Designing a nanobody against the arsenite efflux metallochaperone ArsD

The target is the arsenite efflux transporter metallochaperone ArsD from Domibacillus: MTTIHIFDPAMCCSGTCGPRVDPELARVAASVHMWQEKGAHIKRFNLADHSEAFLENETVHTLMQEKGPGILPIIFLNGEVVKERMYPTDAEFAEWLGAEAGSLQK

The starting nanobody, numbered sequentially along its chain, is: QVQLVESGGGSVQAGGSLRLSCAASGNISSIKTMGWFRQGPGKEREGVASILTEVGVTYYTDSVKGRFTISQDNAKNTIYLQMNSLKPEDTAMYFCAGAVTWWLRVAPPSEYDYWGRGTQVTVSS

Folding the sequences together gives this model.
């Protein structure tokens, strides 16, 4: 079973999230939603709202202390860090989830 | 180095509000976490609230959640502590502190590198 965990930066610091939407964030949200609807195991944790998750994951906690919040996002595939500072591409999502997607669609 | 100067302390009746300010100067780019601490008579210094300066993410000790708000104005290199619904138990010397490490919680005083002189807050019943 493929599991993806995404540790997101704080997205709405100081209420600066106006009507402008970062296209990359919109793409990622749409991809995550699509794969979750297909049964994929994807979870997201936001630095502003899920502080306990950042402290409980020892790898994330250590990376944050050493490199700061600029290291986000951090992407785990099956418990291992596979990307830092960047979100998965649509091709990466398909590669990681594609074999299981045939199973999920049953 | 870094200088931290607190202001805004004073006396207030229970239920009242105060806003503390802490102006930072010097080599402030090295500061990753800023926070407020307090020390009551005969007590150890304890953390109150902290903020990650780059992104503005905040942390609070349980006793002040919902009553106190830490915030920042990066243009003025200043952090604030808005203290609402004050209680006599909040009476303490309040200190501003800065750390060169990214702390994802209200860290103990030993983890902070720079300290202000403090400002007194007194809450009468």
């Amino acid at each position: 079973m493929t599991t993806i965990h995404i540790f997101d930066p704080a997205m709405c610091c100081s209420g600066t999230c106006g009507p402008r939407v970062d296209p990359e964030l919109a793409r990622v949200a749409a991809s995550v939603h699509m794969w979750q609807e297909k049964g994929a195991h994807i979870k997201r944790f936001n630095l502003a709202d899920h502080s306990e998750a950042f402290l409980e994951n020892e790898t994330v906690h250590t990376l944050m202390q050493e490199k700061g919040p600029g290291i986000l996002p951090i992407i785990f595939l099956n418990g291992e860090v596979v990307k830092e500072r960047m979100y998965p591409t649509d091709a990466e999502f398909a590669e990681w989830l594609g074999a299981e997607a045939g199973s999920l669609q049953k | 180095q870094v200088q931290l100067v607190e202001s805004g302390g004073g006396s207030v009746q229970a239920g009242g509000s105060l806003r503390l300010s802490c102006a930072a100067s010097g080599n402030i780019s090295s500061i990753k976490t800023m926070g407020w601490f307090r020390q009551g008579p005969g007590k150890e210094r304890e953390g109150v609230a902290s903020i990650l300066t780059e992104v503005g993410v905040t942390y609070y000790t349980d006793s002040v959640k919902g009553r106190f708000t830490i915030s920042q104005d990066n243009a003025k290199n200043t952090i604030y502590l808005q203290m609402n619904s004050l209680k006599p138990e909040d009476t303490a010397m309040y200190f501003c502190a800065g750390a060169v490490t990214w702390w994802l919680r209200v860290a103990p005083p030993s983890e902070y590198d720079y300290w202000g002189r403090g400002t007194q807050v007194t809450v009468s019943s």

All structures and binding outcomes here are computed predictions, not measurements.

Would you expect Leu104Arg, in the binder's CDR3 loop, to loosen its hold on the target? Result: Yes, the predicted hold is far looser. Leu104 rests against the target's Leu55 and Met64, two hydrophobic helix residues, while the arginine variant has no reliable modelled position on the target. A charged side chain probably suits this greasy patch poorly. The starting design remains the parent sequence, the best so far and the basis for the next step.

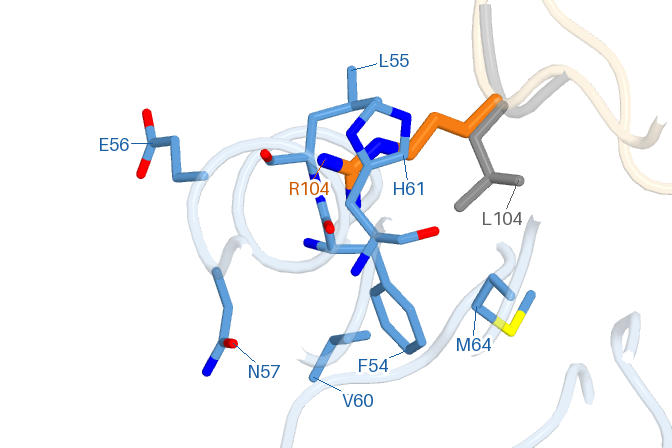
Leu104Arg overlaid on the parent's pose near target Leu55 and Met64, with the old side chain gray, the new one orange and target residues blue. In every panel, a dashed line is a polar contact in that particular model; the text counts only contacts that most of the models share.

Do Val55Phe in CDR2 and Leu104Phe together disrupt the binder's association with the target? Result: Yes, predicted association is severely disrupted. In the parent, Val55 meets the target's Pro69 and Leu104 meets its Leu55 and Met64; the variant cannot be placed with confidence. Both substitutions stay hydrophobic but add a rigid ring, so crowding is plausible, though neither can be blamed individually. Both are dropped.

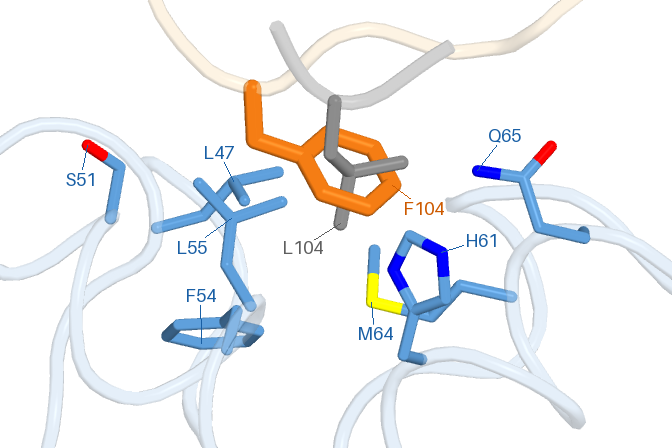
Leu104Phe with target Leu55, Met64 and neighbouring residues.

What is the expected binding outcome of Val57Leu in CDR2 combined with Leu104Phe? Result: Probably greatly diminished binding. Val57 normally lies against Leu47 in a target loop, but no dependable complex emerges with the two larger side chains. Phe104 is common to this step and the previous one, which makes it a suspect without clearing either partner. The parent sequence stands.

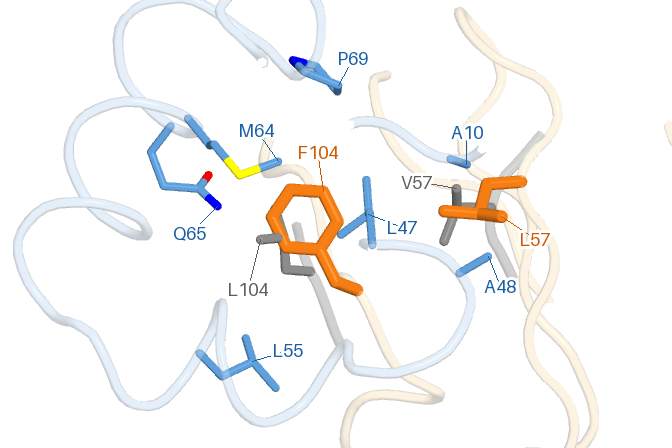
Val57Leu and Leu104Phe with target Leu47, Ala48, Leu55 and Met64.

Would the Tyr59Leu variant bind the target less well than the parent sequence? Result: Yes, much less well, by prediction. Tyr59 in CDR2 sits against the target's Ser51, and with leucine the binding arrangement becomes uncertain. Leucine has neither the flat ring nor the hydroxyl, and may be too short and nonpolar for this spot. Tyrosine stays.

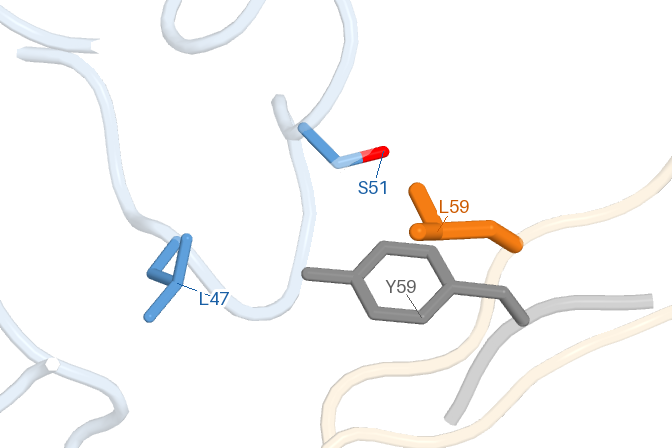
Tyr59Leu with target Leu47 and Ser51.

What does Trp103Pro in CDR3 do to binding? Result: It enhances predicted binding. Trp103 leans on the target's Gln65, which proline only grazes, but contacts appear elsewhere. Binder Val57 now reaches Ala48, Tyr59 forms a hydrogen bond to the backbone of Leu47, and the backbone of Trp102 forms one to Gln65. Proline restricts the chain's freedom, so it may shape CDR3 favourably; removing the bulky indole may also let the binder settle differently. This variant becomes the parent sequence.

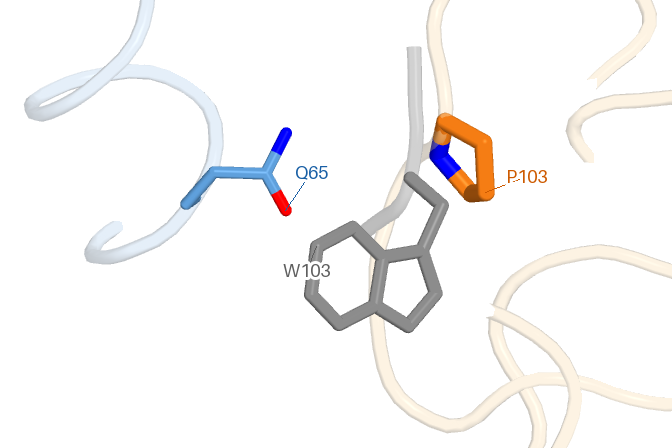
Trp103Pro with target Gln65.

Would you expect the CDR3 pair Thr101Leu and Trp102Tyr to loosen the binder's hold? Result: No, the modelled hold tightens. Residue 101 only brushes the target's Gln65, before and after. Tyr102 keeps the backbone hydrogen bond to Gln65 and the packing against Gln65, Gly68 and Pro69, while giving up tryptophan's contact with Lys67. An aromatic face is a natural partner for glycine and proline, but these contacts do not explain the gain, and neither substitution can take sole credit. Both are carried forward.

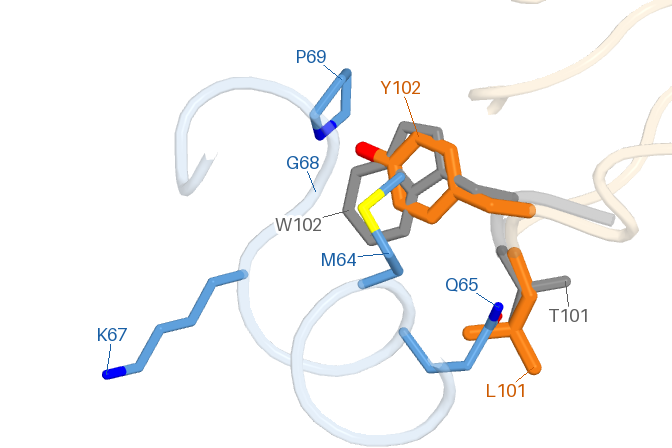
Thr101Leu and Trp102Tyr with target Gln65, Lys67, Gly68 and Pro69.

Do Leu101Arg and Leu104Glu together disrupt association with the target? Result: Yes, computed association is badly disrupted. Leu101 is peripheral, whereas Leu104 covers the target's Leu55 and Met64 and, in this parent, makes a backbone hydrogen bond to Ser51. The variant has no trustworthy placement. A carboxylate on that hydrophobic patch seems the likelier problem, although this step alone cannot separate the two. Neither is kept.

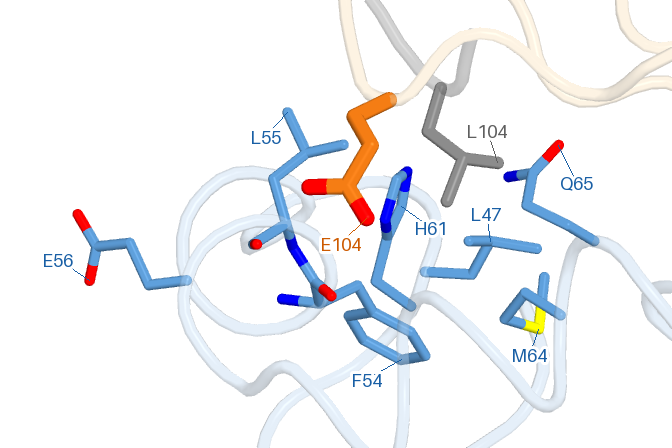
Leu104Glu overlaid on the parent's pose near target Phe54, Leu55 and Met64.

What is the expected binding outcome of Tyr59Arg? Result: Probably much weaker binding. Tyr59 lies against the target's Ser51 and hydrogen bonds to the Leu47 backbone; with arginine, no convincing complex is predicted. Arginine can donate hydrogen bonds, but is flexible and charged. Taken with the leucine result, this suggests the site favours a rigid ring with a polar tip. The parent sequence is retained.

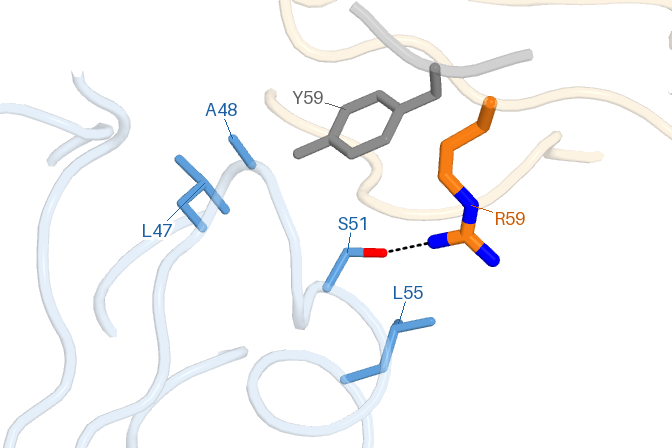
Tyr59Arg with target Leu47, Ala48 and Ser51.

Would a variant carrying Leu101Ile and Tyr102His bind less well than the parent sequence? Result: Yes, it is predicted to bind far less well. The parent's Leu101 hardly meets the target, while Tyr102 spans Gln65, Gly68 and Pro69. The variant's position is unresolved. Histidine's smaller, more polar ring may cover that surface poorly, but isoleucine branches close to the backbone and could also disturb the loop. Both are discarded.

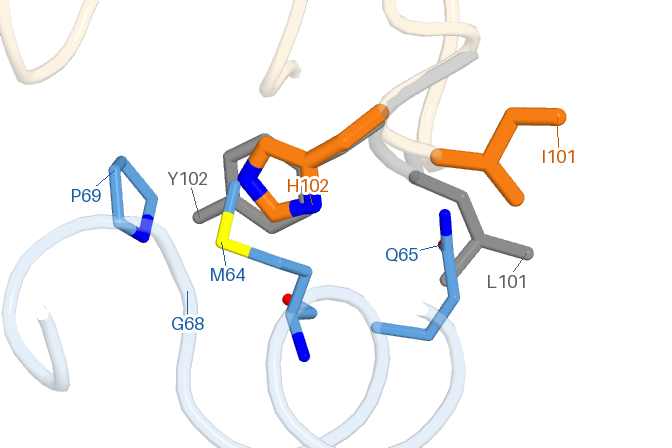
Leu101Ile and Tyr102His with target Gln65, Gly68 and Pro69.

What does Leu101Glu do to binding? Result: It greatly impairs predicted binding. Glutamate, like leucine, makes only glancing contact with the target's Gln65, so direct contacts do not account for the loss. The negative charge may be unfavourable near this largely acidic target, or may alter the loop's shape. Leu101 stays.

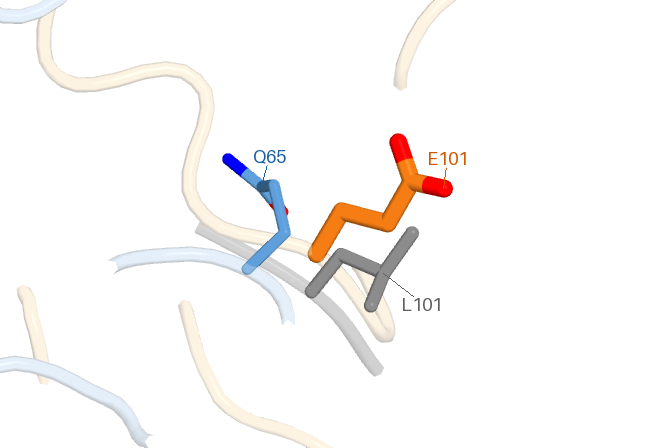
Leu101Glu with target Gln65.

Would you expect Leu101Arg on its own to loosen the hold? Result: No, the predicted hold is about the same. Arginine skims the target's Gln65 just as leucine does. The position therefore seems to tolerate a positive charge though not a negative one, and the earlier loss with Leu101Arg and Leu104Glu now points to Glu104. With no gain, the parent sequence keeps leucine.

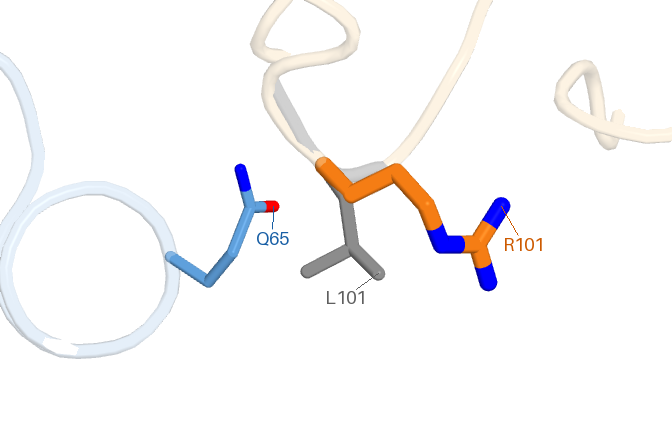
Leu101Arg with target Gln65.

Does Arg105Val in CDR3 disrupt association with the target? Result: Yes, modelled association suffers heavily. Arg105 lies against the target's Leu55, and the valine variant finds no well-defined position. Arginine's long carbon stem can pack against a leucine while its charged tip stays in water. Valine, though hydrophobic, may lack the reach, and it also removes a positive charge. Arg105 is retained.

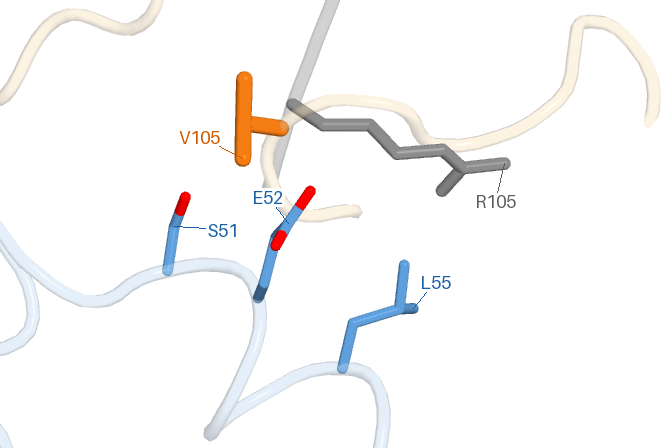
Arg105Val with target Ser51, Glu52 and Leu55.

What is the expected binding outcome of Leu104His? Result: Probably sharply diminished binding. The parent's Leu104 contacts target Leu55, Met64 and, through its backbone, Ser51, but the histidine variant yields no credible arrangement. Every design with arginine, phenylalanine, glutamate or histidine here has fared much worse, suggesting that the patch favours both leucine's aliphatic character and its shape. The substitution is dropped.

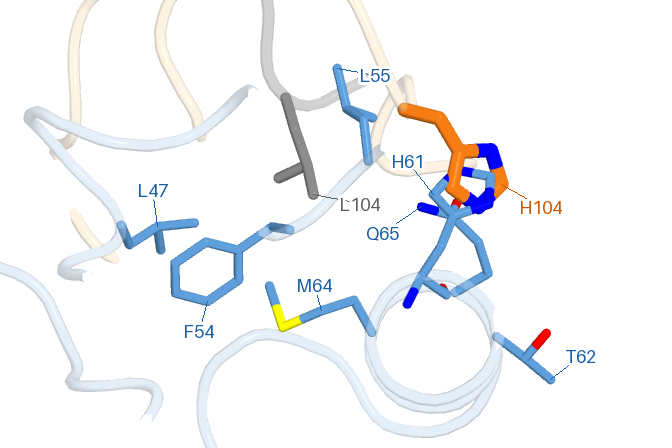
Leu104His overlaid on the parent's pose near target Leu55, His61 and Met64.

Would the Val57Thr variant bind less well than the parent sequence? Result: Yes, far less well in the prediction. Threonine preserves valine's contacts with the target's Leu47 and Ala48 and even adds Ala10. The two side chains have nearly the same shape, but threonine exchanges a methyl for a hydroxyl, which is probably costly to bury among nonpolar neighbours. Touching more residues need not improve an interface. Val57 stays.

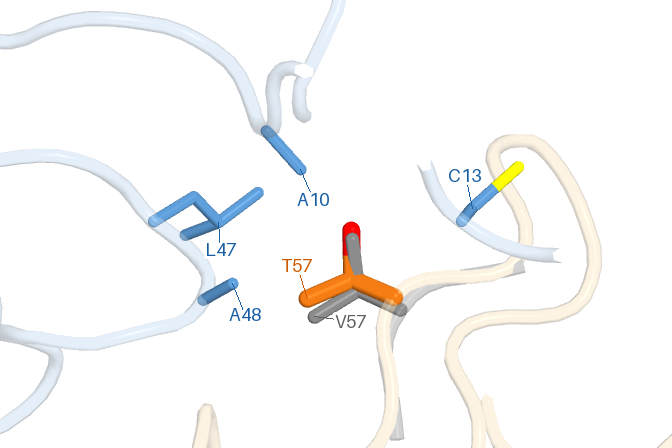
Val57Thr with target Ala10, Leu47 and Ala48.

What do Tyr59Leu and Tyr102Pro together do to binding? Result: They severely impair predicted binding. Tyr59 engages the target's Leu47 and Ser51, Tyr102 engages Gln65, Gly68 and Pro69, and without them the complex is poorly defined. Proline lacks both an aromatic ring and a backbone NH. However, Tyr59Leu was already damaging in the starting design, so proline's share is unknown. Neither is adopted.

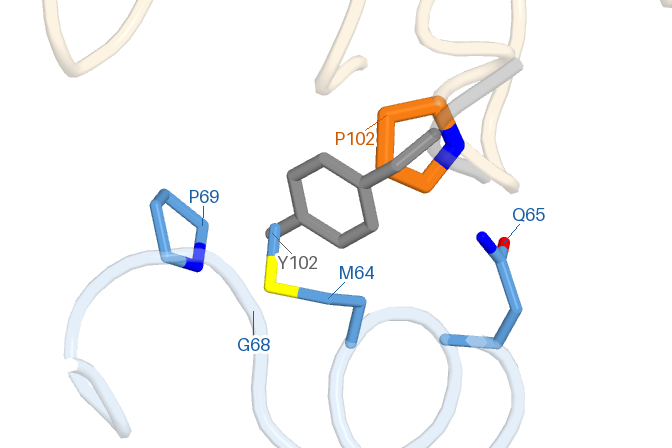
Tyr102Pro overlaid on the parent's pose near target Gln65, Gly68 and Pro69.

Would you expect Val55Ile with Tyr102Asn to loosen the binder's hold? Result: Yes, the computed hold loosens greatly. Val55 and Tyr102 both touch the target's Pro69, from CDR2 and CDR3 respectively, and the variant cannot be reliably positioned. Isoleucine adds just one carbon, whereas asparagine replaces a broad ring with a small amide; the pair alone does not reveal which matters. The parent sequence is unchanged.

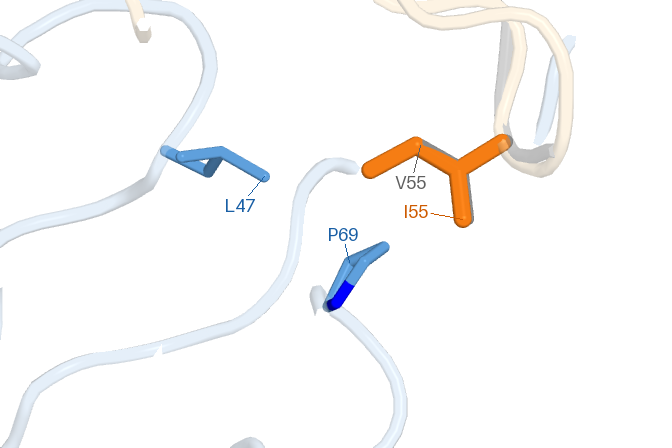
Val55Ile overlaid on the parent's pose near target Leu47 and Pro69.

Does Tyr102Asn alone disrupt association with the target? Result: Yes, predicted association is strongly disrupted, again with no dependable complex. Asparagine could in principle keep the backbone hydrogen bond to the target's Gln65, so losing the ring across Gly68 and Pro69 is the likelier cause. This substitution is enough to explain the previous step, leaving Val55Ile unjudged. Tyr102 stays.

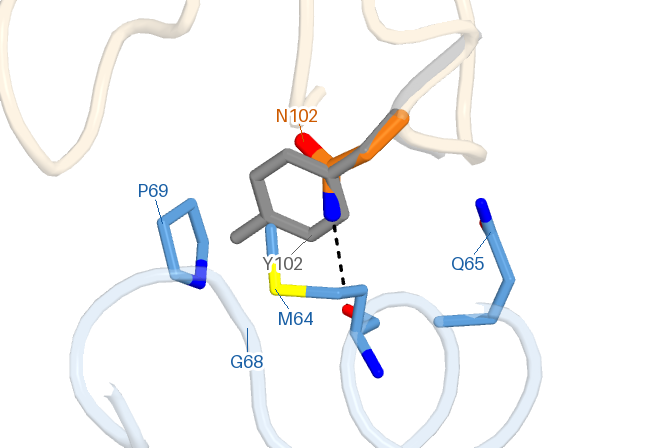
Tyr102Asn with target Gln65, Gly68 and Pro69.

What is the expected binding outcome of Leu52Ile in CDR2? Result: Probably improved binding. Leu52 scarcely reaches the target's Leu47, while isoleucine packs against it. The two are isomers, so moving the branch nearer the backbone appears to improve the fit without adding bulk or polarity. The substitution is kept.

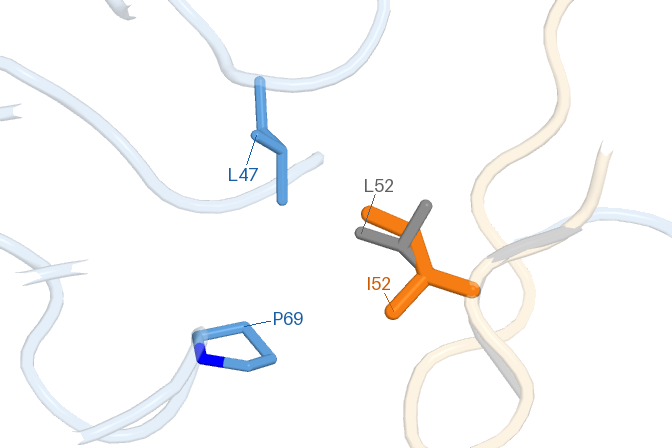
Leu52Ile with target Leu47 and Pro69.

The best design overall combines Leu52Ile, Thr101Leu, Trp102Tyr and Trp103Pro. It has a confidently modelled interface and is predicted to bind far better than the starting nanobody. Its sequence is: QVQLVESGGGSVQAGGSLRLSCAASGNISSIKTMGWFRQGPGKEREGVASIITEVGVTYYTDSVKGRFTISQDNAKNTIYLQMNSLKPEDTAMYFCAGAVLYPLRVAPPSEYDYWGRGTQVTVSS

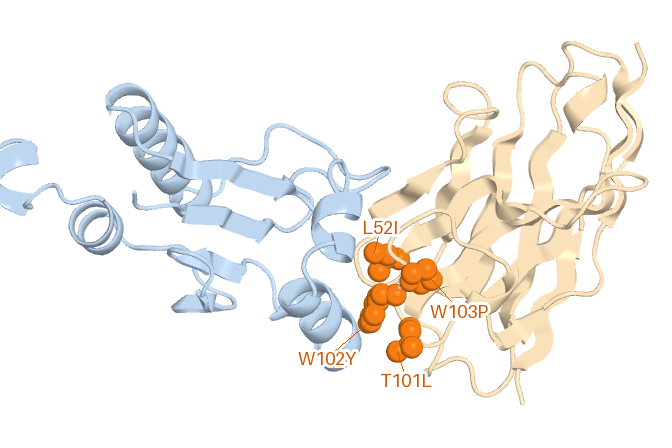
The final complex, with the target pale blue, the binder pale orange and side chains that differ from the start as orange spheres.

Against ArsD, the predictions favour closely fitted aliphatic side chains on the hydrophobic patches: binder Ile52 and Val57 around target Leu47 and Ala48, and binder Leu104 on target Leu55 and Met64, with its backbone bonded to Ser51. They favour two aromatic residues, Tyr59 between the target's Leu47 backbone and Ser51, and Tyr102 across Gln65, Gly68 and Pro69. The long side chain of binder Arg105 adds to the packing on Leu55, binder Glu54 and Val55 sit against Pro69, and proline is preferred to tryptophan at 103 despite little direct contact.

The predictions argue against charged or polar residues at binder position 104, a hydroxyl at 57, nonaromatic replacements at 59 or 102, valine at 105 and a negative charge at 101. Extra bulk at 55, 57 or 104 also looks risky, though that evidence comes mainly from paired substitutions.